The starting design is a nanobody modelled against a largely helical face of a HAD family phosphatase from Rothia, with all three CDRs touching the target.

Target: MFDLHSAPAGFTPACAVFDCDGVLLDSETLWCEIQAEMFKHYRVPLTPELEASLVGISADDLATRLADLTPLAADFDGSPEAFRDSVYTTIATAEFDIIDRGVTAIEGALAVVKLLSAKIPVAVASNSGSALLTKKLTHFGYTPYLSTWVSSHDVRSGKPAPDIYREAVRRLGFTPEQALTVEDSVVGLAAATGAGTRCLVYQSEPDAATPAPLLTAGIGRFNSFTDPALLAQLDAWVGHLPDRECPAT

Starting nanobody: QLQLQESGPGLVKPSETLSLTCTVSGGSISDRKYFWGWIRQPPGKGLEWIGHIYFIGYTNYNPSLENRVTISVDTSKNQFSLKLSSVTAADTAVYYCARHPNGYRPPLYFDYRGQGTLVTVSS

A model of the two together, with the target as the first chain:
């Protein structure tokens, strides 16, 4: 299903910016498993209240929280900051390892990125840390088709603040109103629309629990990157443009 | 003020291993935003990216060199290193260590570079 329910009249994207997790890669279940393993490793009980507070948590914030809660802090020979950095290193190592084994690309997403990148510049904006984002995009073959990728580490405030999308669009050389964005989360939708970009919402299997903004906000929504109506609209927007990637070097 | 300084032997015999160390001062190799890399410039030629490392040990290498290259990091010394095995005269170059900001394709972009050290591969 593809529904373009409120695109501004005459909108034609000059560039595109994609979210990573939940749009390009299917990774959410595995992040929950990493979190559970880190709580076990650091001997911190994972209560229902604490588990609920972990939704959308960054590796940096998780490291801070575990460092504050773990009884293992008492055995560390160093400053509290050095201990927190050691906890971050453990989390980041686990995140890097799982990319190779448990994360999968979302069906048809690479093909859409390739299609757009032949005609307009494409970027990624993600709350992931810089190096993890680089590993994700490199491992799954996205980097040849991307002009840049922006991490929460590159901006003052990550999603839901608009900073990350404003920065991505600035690096591409356009204004937010010229940008097509693709998001799957309330936090990311808020960032993309708050920046002034024209956001399509991706939800593969929306249900009664799906937050209402993901069904009604942005310029439209779709549930498959292989949907013929989506592909027809993308071709209508950019198919007439000359190819960007001339063989030069 | 961030500074990068290459060190190591300037002469290496063919078939041996080229080994260089980069010492980082005025900044931390554990900075979560950066990769730390090696580039080289053979005589009369352009810069060639060798590879880079993130401080937890994740590496990317130039595919043309990847079977001979090892980059490693020692966070306790604020240093990272290059080993290039089975060298030939074609590996004679000025070698630079560099800091690579993340988020650009290909990872040829750098914002700081050392002065460089000439390594000659000769009998």
């Amino acid at each position: 299903m593809f529904d373009l329910h409120s695109a501004p009249a005459g909108f034609t994207p000059a560039c595109a910016v994609f979210d990573c997790d939940g749009v390009l890669l299917d990774s959410e279940t595995l992040w929950c498993e990493i979190q559970a393993e880190m709580f076990k490793h650091y001997r911190v009980p994972l209560t229902p209240e604490l588990e609920a507070s972990l939704v959308g948590i960054s590796a940096d914030d998780l490291a801070t929280r575990l460092a504050d809660l773990t009884p293992l802090a008492a055995d560390f020979d160093g400053s509290p900051e050095a201990f927190r950095d050691s906890v971050y290193t453990t989390i980041a190592t686990a995140e890097f390892d799982i990319i190779d084994r448990g994360v999968t690309a979302i069906e048809g997403a690479l093909a859409v990125v390739k299609l757009l990148s032949a005609k307009i510049p494409v970027a990624v904006a993600s709350n992931s840390g810089s190096a993890l984002l680089t590993k994700k995009l490199t491992h799954f073959g996205y980097t040849p088709y991307l002009s840049t990728w922006v991490s929460s580490h590159d901006v003052r405030s990550g999603k839901p603040a608009p900073d990350i999308y404003r920065e991505a669009v600035r690096r591409l050389g356009f204004t937010p109103e010229q940008a097509l964005t693709v998001e799957d989360s309330v936090v990311g939708l808020a960032a993309a629309t708050g920046a002034g970009t024209r956001c399509l919402v991706y939800q593969s299997e929306p249900d009664a629990a799906t937050p209402a903004p993901l069904l009604t906000a942005g310029i439209g929504r779709f549930n498959s990157f292989t949907d013929p109506a989506l592909l027809a609209q993308l071709d209508a927007w950019v198919g007439h443009l000359p190819d960007r990637e001339c063989p030069a070097t | 003020q961030l500074q990068l300084q290459e060190s190591g032997p300037g002469l290496v015999k063919p078939s041996e291993t080229l080994s260089l160390t980069c010492t980082v001062s005025g900044g931390s190799i554990s900075d979560r935003k950066y990769f730390w890399g090696w580039i080289r410039q053979p005589p009369g030629k352009g810069l060639e990216w060798i590879g880079h490392i993130y401080f937890i040990g994740y590496t990317n290498y130039n595919p043309s060199l990847e079977n001979r290259v090892t980059i490693s990091v020692d966070t306790s010394k604020n240093q990272f290193s290059l080993k290039l095995s089975s060298v030939t005269a074609a590996d004679t170059a000025v070698y630079y260590c560099a800091r690579h900001p993340n988020g650009y394709r290909p990872p040829l972009y750098f914002d700081y570079r050392g002065q460089g050290t000439l390594v000659t591969v000769s009998s």

All structures and binding effects here are inferred by computation, not observed. Numbering is sequential along each chain rather than by an antibody scheme, and residues belong to the nanobody unless marked as the target's.

In CDR1, R32 forms salt bridges with target D60 and D85, while F35 rests on target A131 and T134. CDR2 gathers Y54, I56 and Y58 around target F96. In CDR3, the backbone of G103 hydrogen-bonds to target T148 and to the backbone of target W149, a strand residue.

The R105P+P106N design is set against the start, and its predicted binding is superior. R105 in CDR3 hydrogen-bonds to the backbone of target P144 and L146; proline gives up those bonds and lies against target S147 and W149. Position 106 has no steady contact either way. A better-shaped loop may explain the gain, though neither swap is isolated. This design becomes the parent, the base for further swaps.

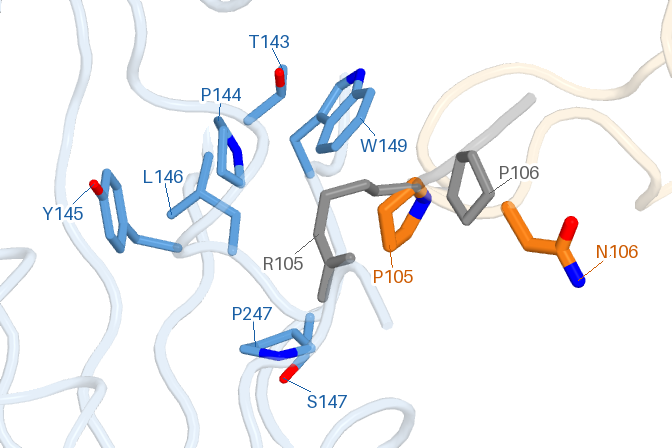
R105P+P106N near target T143, P144, S147 and W149, with old side chains gray, new ones orange and target residues blue. Only one of the repeated predictions is pictured each time, with dashes for its possible hydrogen bonds; the discussion ignores those that don't recur across predictions.

Predicted binding under F35L+Y54E is severely impaired. Leucine only grazes target A131, and glutamate loses the tyrosine's hydrogen bond to target Y88 and its contact with target F96. A charge beside this nonpolar patch is probably costly, but either swap could contribute.

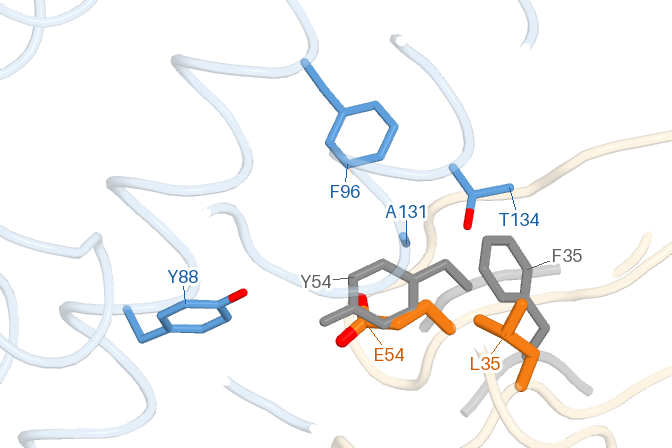
F35L+Y54E with target Y88, F96, A131 and T134.

I'd call R32L+F35W a heavy loser for predicted binding. Leucine cannot form the arginine's salt bridges, and tryptophan adds bulk beside target A131 and T134. The design cannot be placed reliably on the target, so both explanations are conjecture.

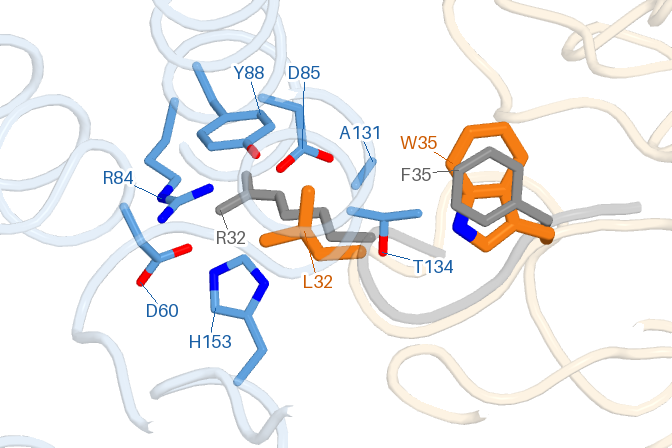
R32L+F35W with target D60, D85, A131 and T134.

The modelled interface after R32Y+F55L is much less stable. Y32 touches target Y88 and H153 but leaves the two aspartates unpaired, and Y54 loses its hydrogen bond. Position 55 in CDR2 makes only glancing contact before and after, which makes the missing salt bridges the likelier cause.

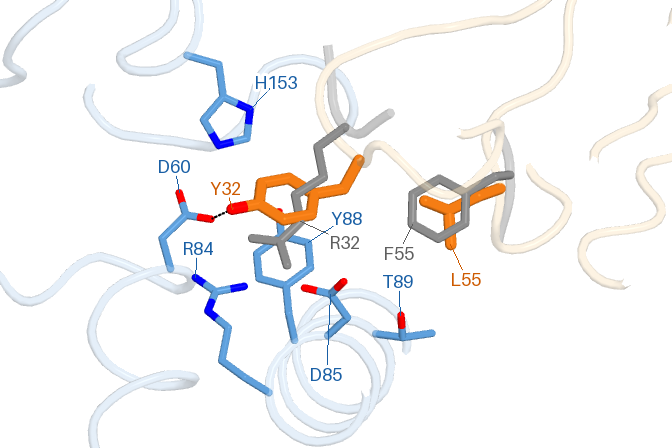
R32Y+F55L with target D60, D85, Y88 and T89.

For Y54G+Y104R, the predicted call is sharply reduced binding. Glycine removes the ring that spans target Y88, F96 and A131, while R104 puts a positive charge where the tyrosine brushes target R171. Either could hurt, and no dependable pose emerges to distinguish them.

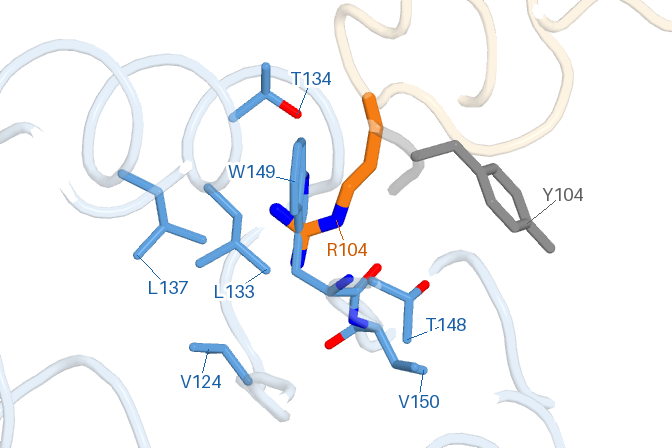
Y104R, laid onto the parent's pose, with target T134, T148 and W149.

It seems that N60K+N102G, placed in the parent, is favorable to computed binding. K60 in CDR2 reaches target T138, where asparagine has no steady partner. G102 in CDR3 gives up hydrogen bonds to target T134 and W149, but the backbones of K33 and P101 now bond to target S130, and Y104 settles against target T148. Glycine may let the loop sit closer, although the credit belongs to the pair. Both swaps are carried forward.

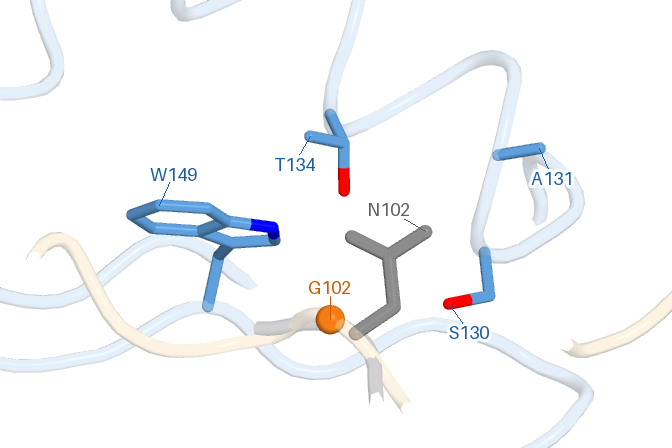
N102G with target S130, A131, T134 and W149.

Set against this new parent, Y104Q+P105L is far inferior in predicted binding. The swaps replace the rings lying on target T148 and W149, and the design finds no convincing placement. Lost aromatic surface or a looser CDR3 could be responsible.

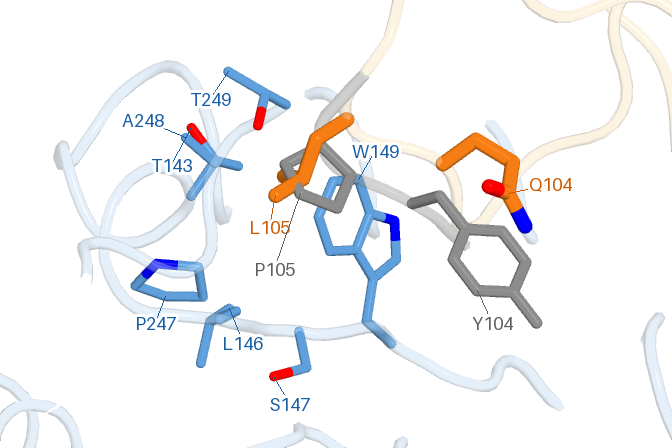
Y104Q+P105L with target T143, S147 and W149.

Computed binding under F35W+Y58W is impaired. W35 keeps target A131 but loses target T134, and W58 keeps target F96 but loses target K135. The larger rings apparently fit these helical surfaces less well.

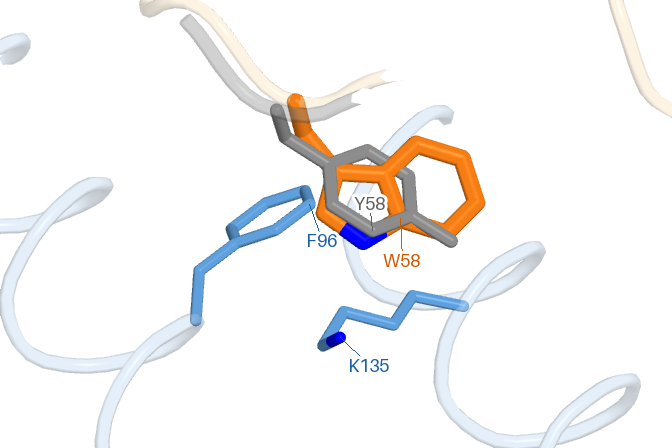
Y58W with target F96 and K135.

I'd call K33Y a loser for predicted binding, by a wide margin. This CDR1 position still touches target H153, but its backbone bond to target S130 disappears, as does the bond from Y54 to target Y88. R32 also ends up near the like charge of target R84. The rigid ring seems to shift its neighbours out of place.

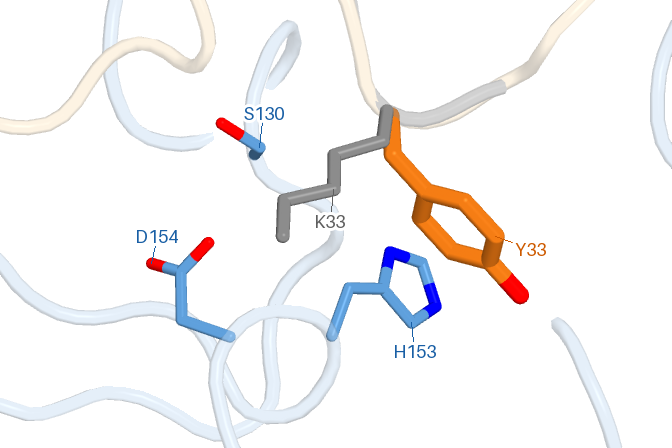
K33Y with target S130, H153 and D154.

The modelled interface after Y58F+K60G is about as stable as before, and the parent stays. F58 retains target F96 without reaching target K135, and G60 lets go of target T138. Unless the swaps offset each other, neither the hydroxyl nor the lysine appears to add much.

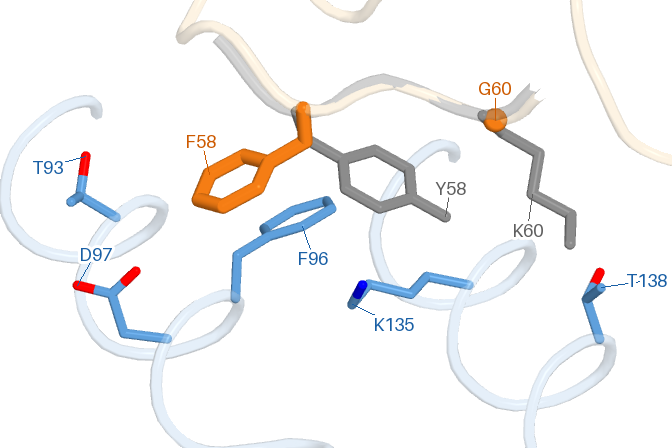
Y58F+K60G with target F96, K135 and T138.

For R32D+F35R, the prediction is reduced binding. D32 leaves the target's aspartates and hydrogen-bonds instead to target H153 and the backbone of target S130 and A131. R35 finds no lasting partner, and Y54 moves from target Y88 and F96 toward target S130 and T134. The new bonds apparently do not repay the lost charge pairing and nonpolar contact.

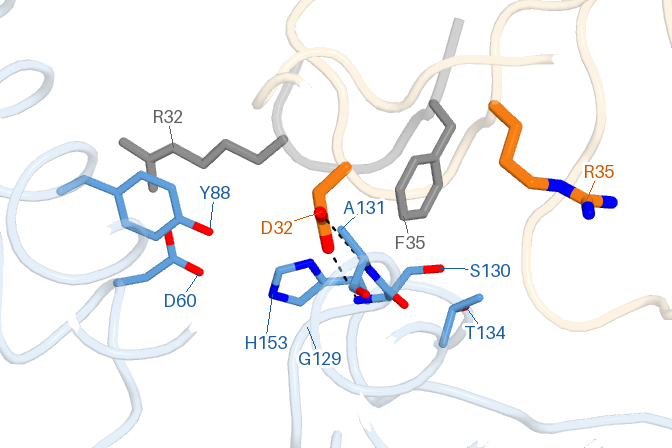
R32D+F35R with target D60, S130, A131, T134 and H153.

R32N, placed in the parent, seems unfavorable to computed binding. Asparagine hydrogen-bonds to target D60 and still touches target Y88, but both salt bridges go, and Y58 slips off target K135. This single swap suggests that polarity cannot stand in for the arginine's charge and reach.

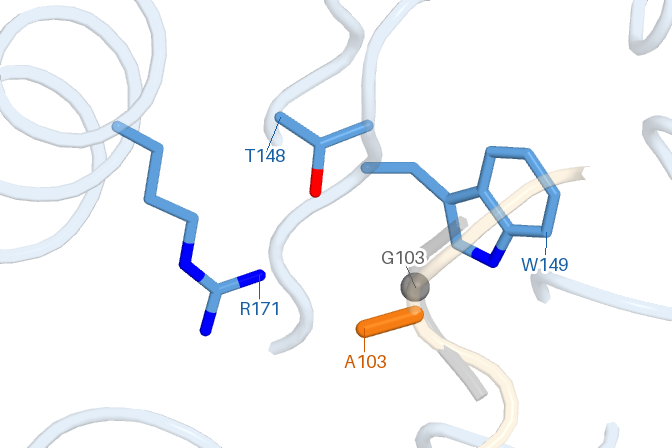
G103A with target T148, W149 and R171.

The G103A swap belongs to a separate design, Y58T+G103A, which comes just before R32N from the same parent and is predicted to bind far more weakly. Threonine removes the ring that meets target F96 and K135, while alanine adds a methyl group where the CDR3 backbone pairs with target W149. Crowding there is plausible, but without a trustworthy pose neither swap can be singled out. Neither this design nor R32N is carried forward.

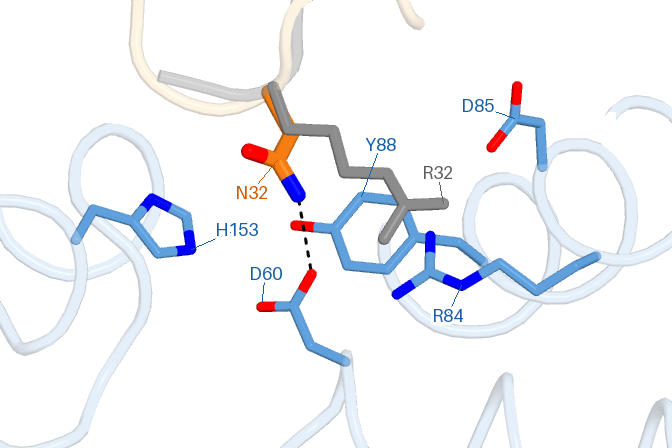
R32N with target D60, D85, Y88 and H153.

The F35L design is set against the parent, and its predicted binding is superior. Leucine covers target A131 and T134 just as phenylalanine does. I56 gains contact with target T89 and P105 with target T143, although K33 loses its backbone bond to target S130. A smaller nonpolar side chain may let the surrounding loops seat better. This also points to Y54E as the trouble in F35L+Y54E, though that design has a different parent. F35L is kept.

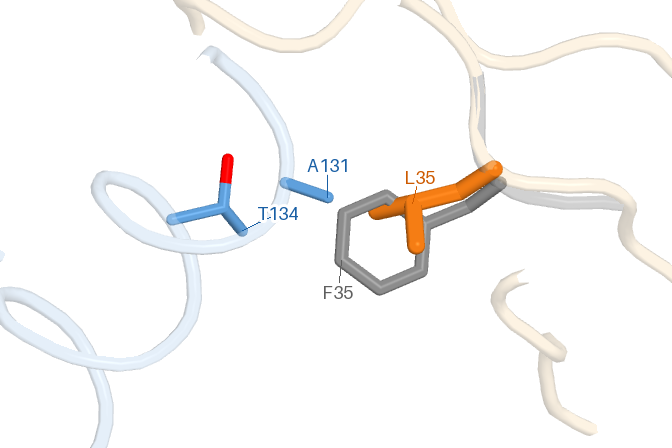
F35L with target A131 and T134.

Expected binding under R32L+P105M is greatly impaired. The swaps remove the charge facing target D60 and D85 and the proline nestled among target T143, W149 and A248. The resulting pose is too uncertain to show which loss matters more.

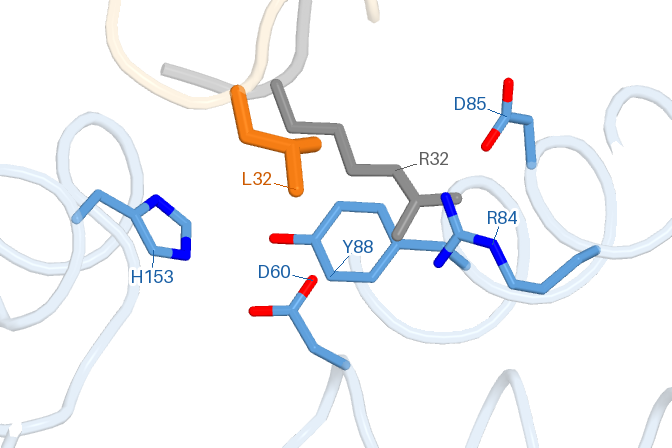
R32L with target D60, D85 and Y88.

I'd call I56D a major loser for predicted binding. Isoleucine lies along a target helix at T89, A92 and F96, whereas aspartate makes no stable contact. K33, L35 and Y54 lose interactions too. This largely nonpolar patch probably offers a carboxylate nothing in return for shedding its water.

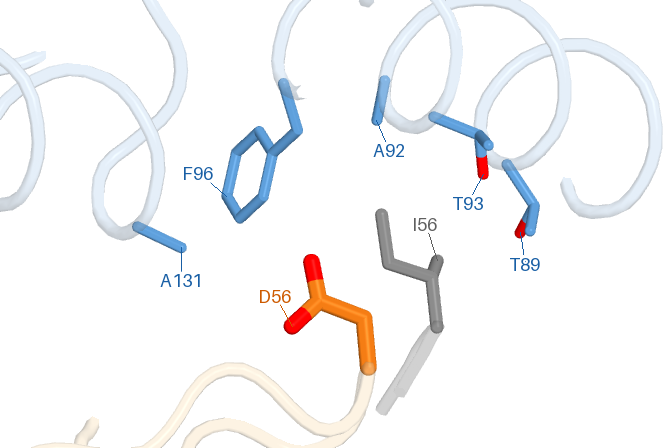
I56D with target T89, A92 and F96.

The modelled interface after K33H+Y104V is less stable. H33 maintains contact with target H153, but V104 loses target T148 and merely skims target W149, while P105 picks up target S147. Valine may be too short, although a ring at 33 could also contribute, as K33Y suggests.

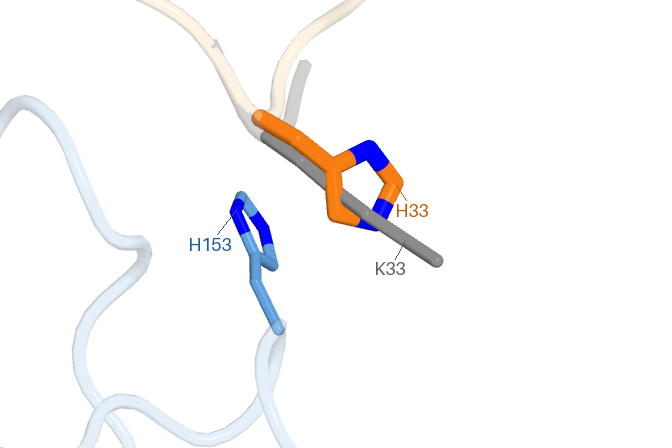
K33H with target H153.

The best design overall carries F35L+N60K+N102G+R105P+P106N. It is predicted to bind far better than the start, with a confidently modelled interface.

Final nanobody: QLQLQESGPGLVKPSETLSLTCTVSGGSISDRKYLWGWIRQPPGKGLEWIGHIYFIGYTKYNPSLENRVTISVDTSKNQFSLKLSSVTAADTAVYYCARHPGGYPNPLYFDYRGQGTLVTVSS

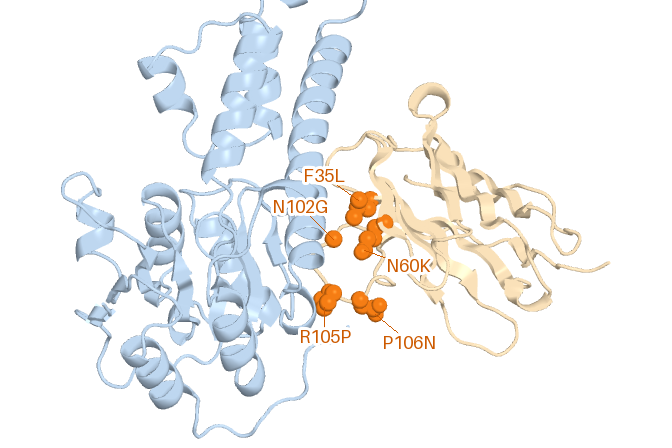
The whole final complex, with the target pale blue, the nanobody pale orange and side chains that differ from the start as orange spheres.

In CDR1, the predictions favor arginine at 32 to pair with target D60 and D85, lysine at 33 beside target H153, and a moderate-sized nonpolar residue, leucine, at 35 over target A131 and T134. In CDR2, they favor a hydrophobic cluster around target F96: tyrosine at 54, which also bonds to target Y88, isoleucine at 56, and tyrosine or perhaps phenylalanine at 58. K60 makes no steady contact in the final model and looks less important.

In CDR3, they favor glycines at 102 and 103, with backbone hydrogen bonds from P101 and G103 to target S130, T148 and W149, followed by the rings of Y104 and P105. These loop preferences rest on paired swaps and are less certain. The things to avoid are losing the positive charge at 32, putting acidic residues into the CDR2 cluster, and adding bulky rings at 33 or 35.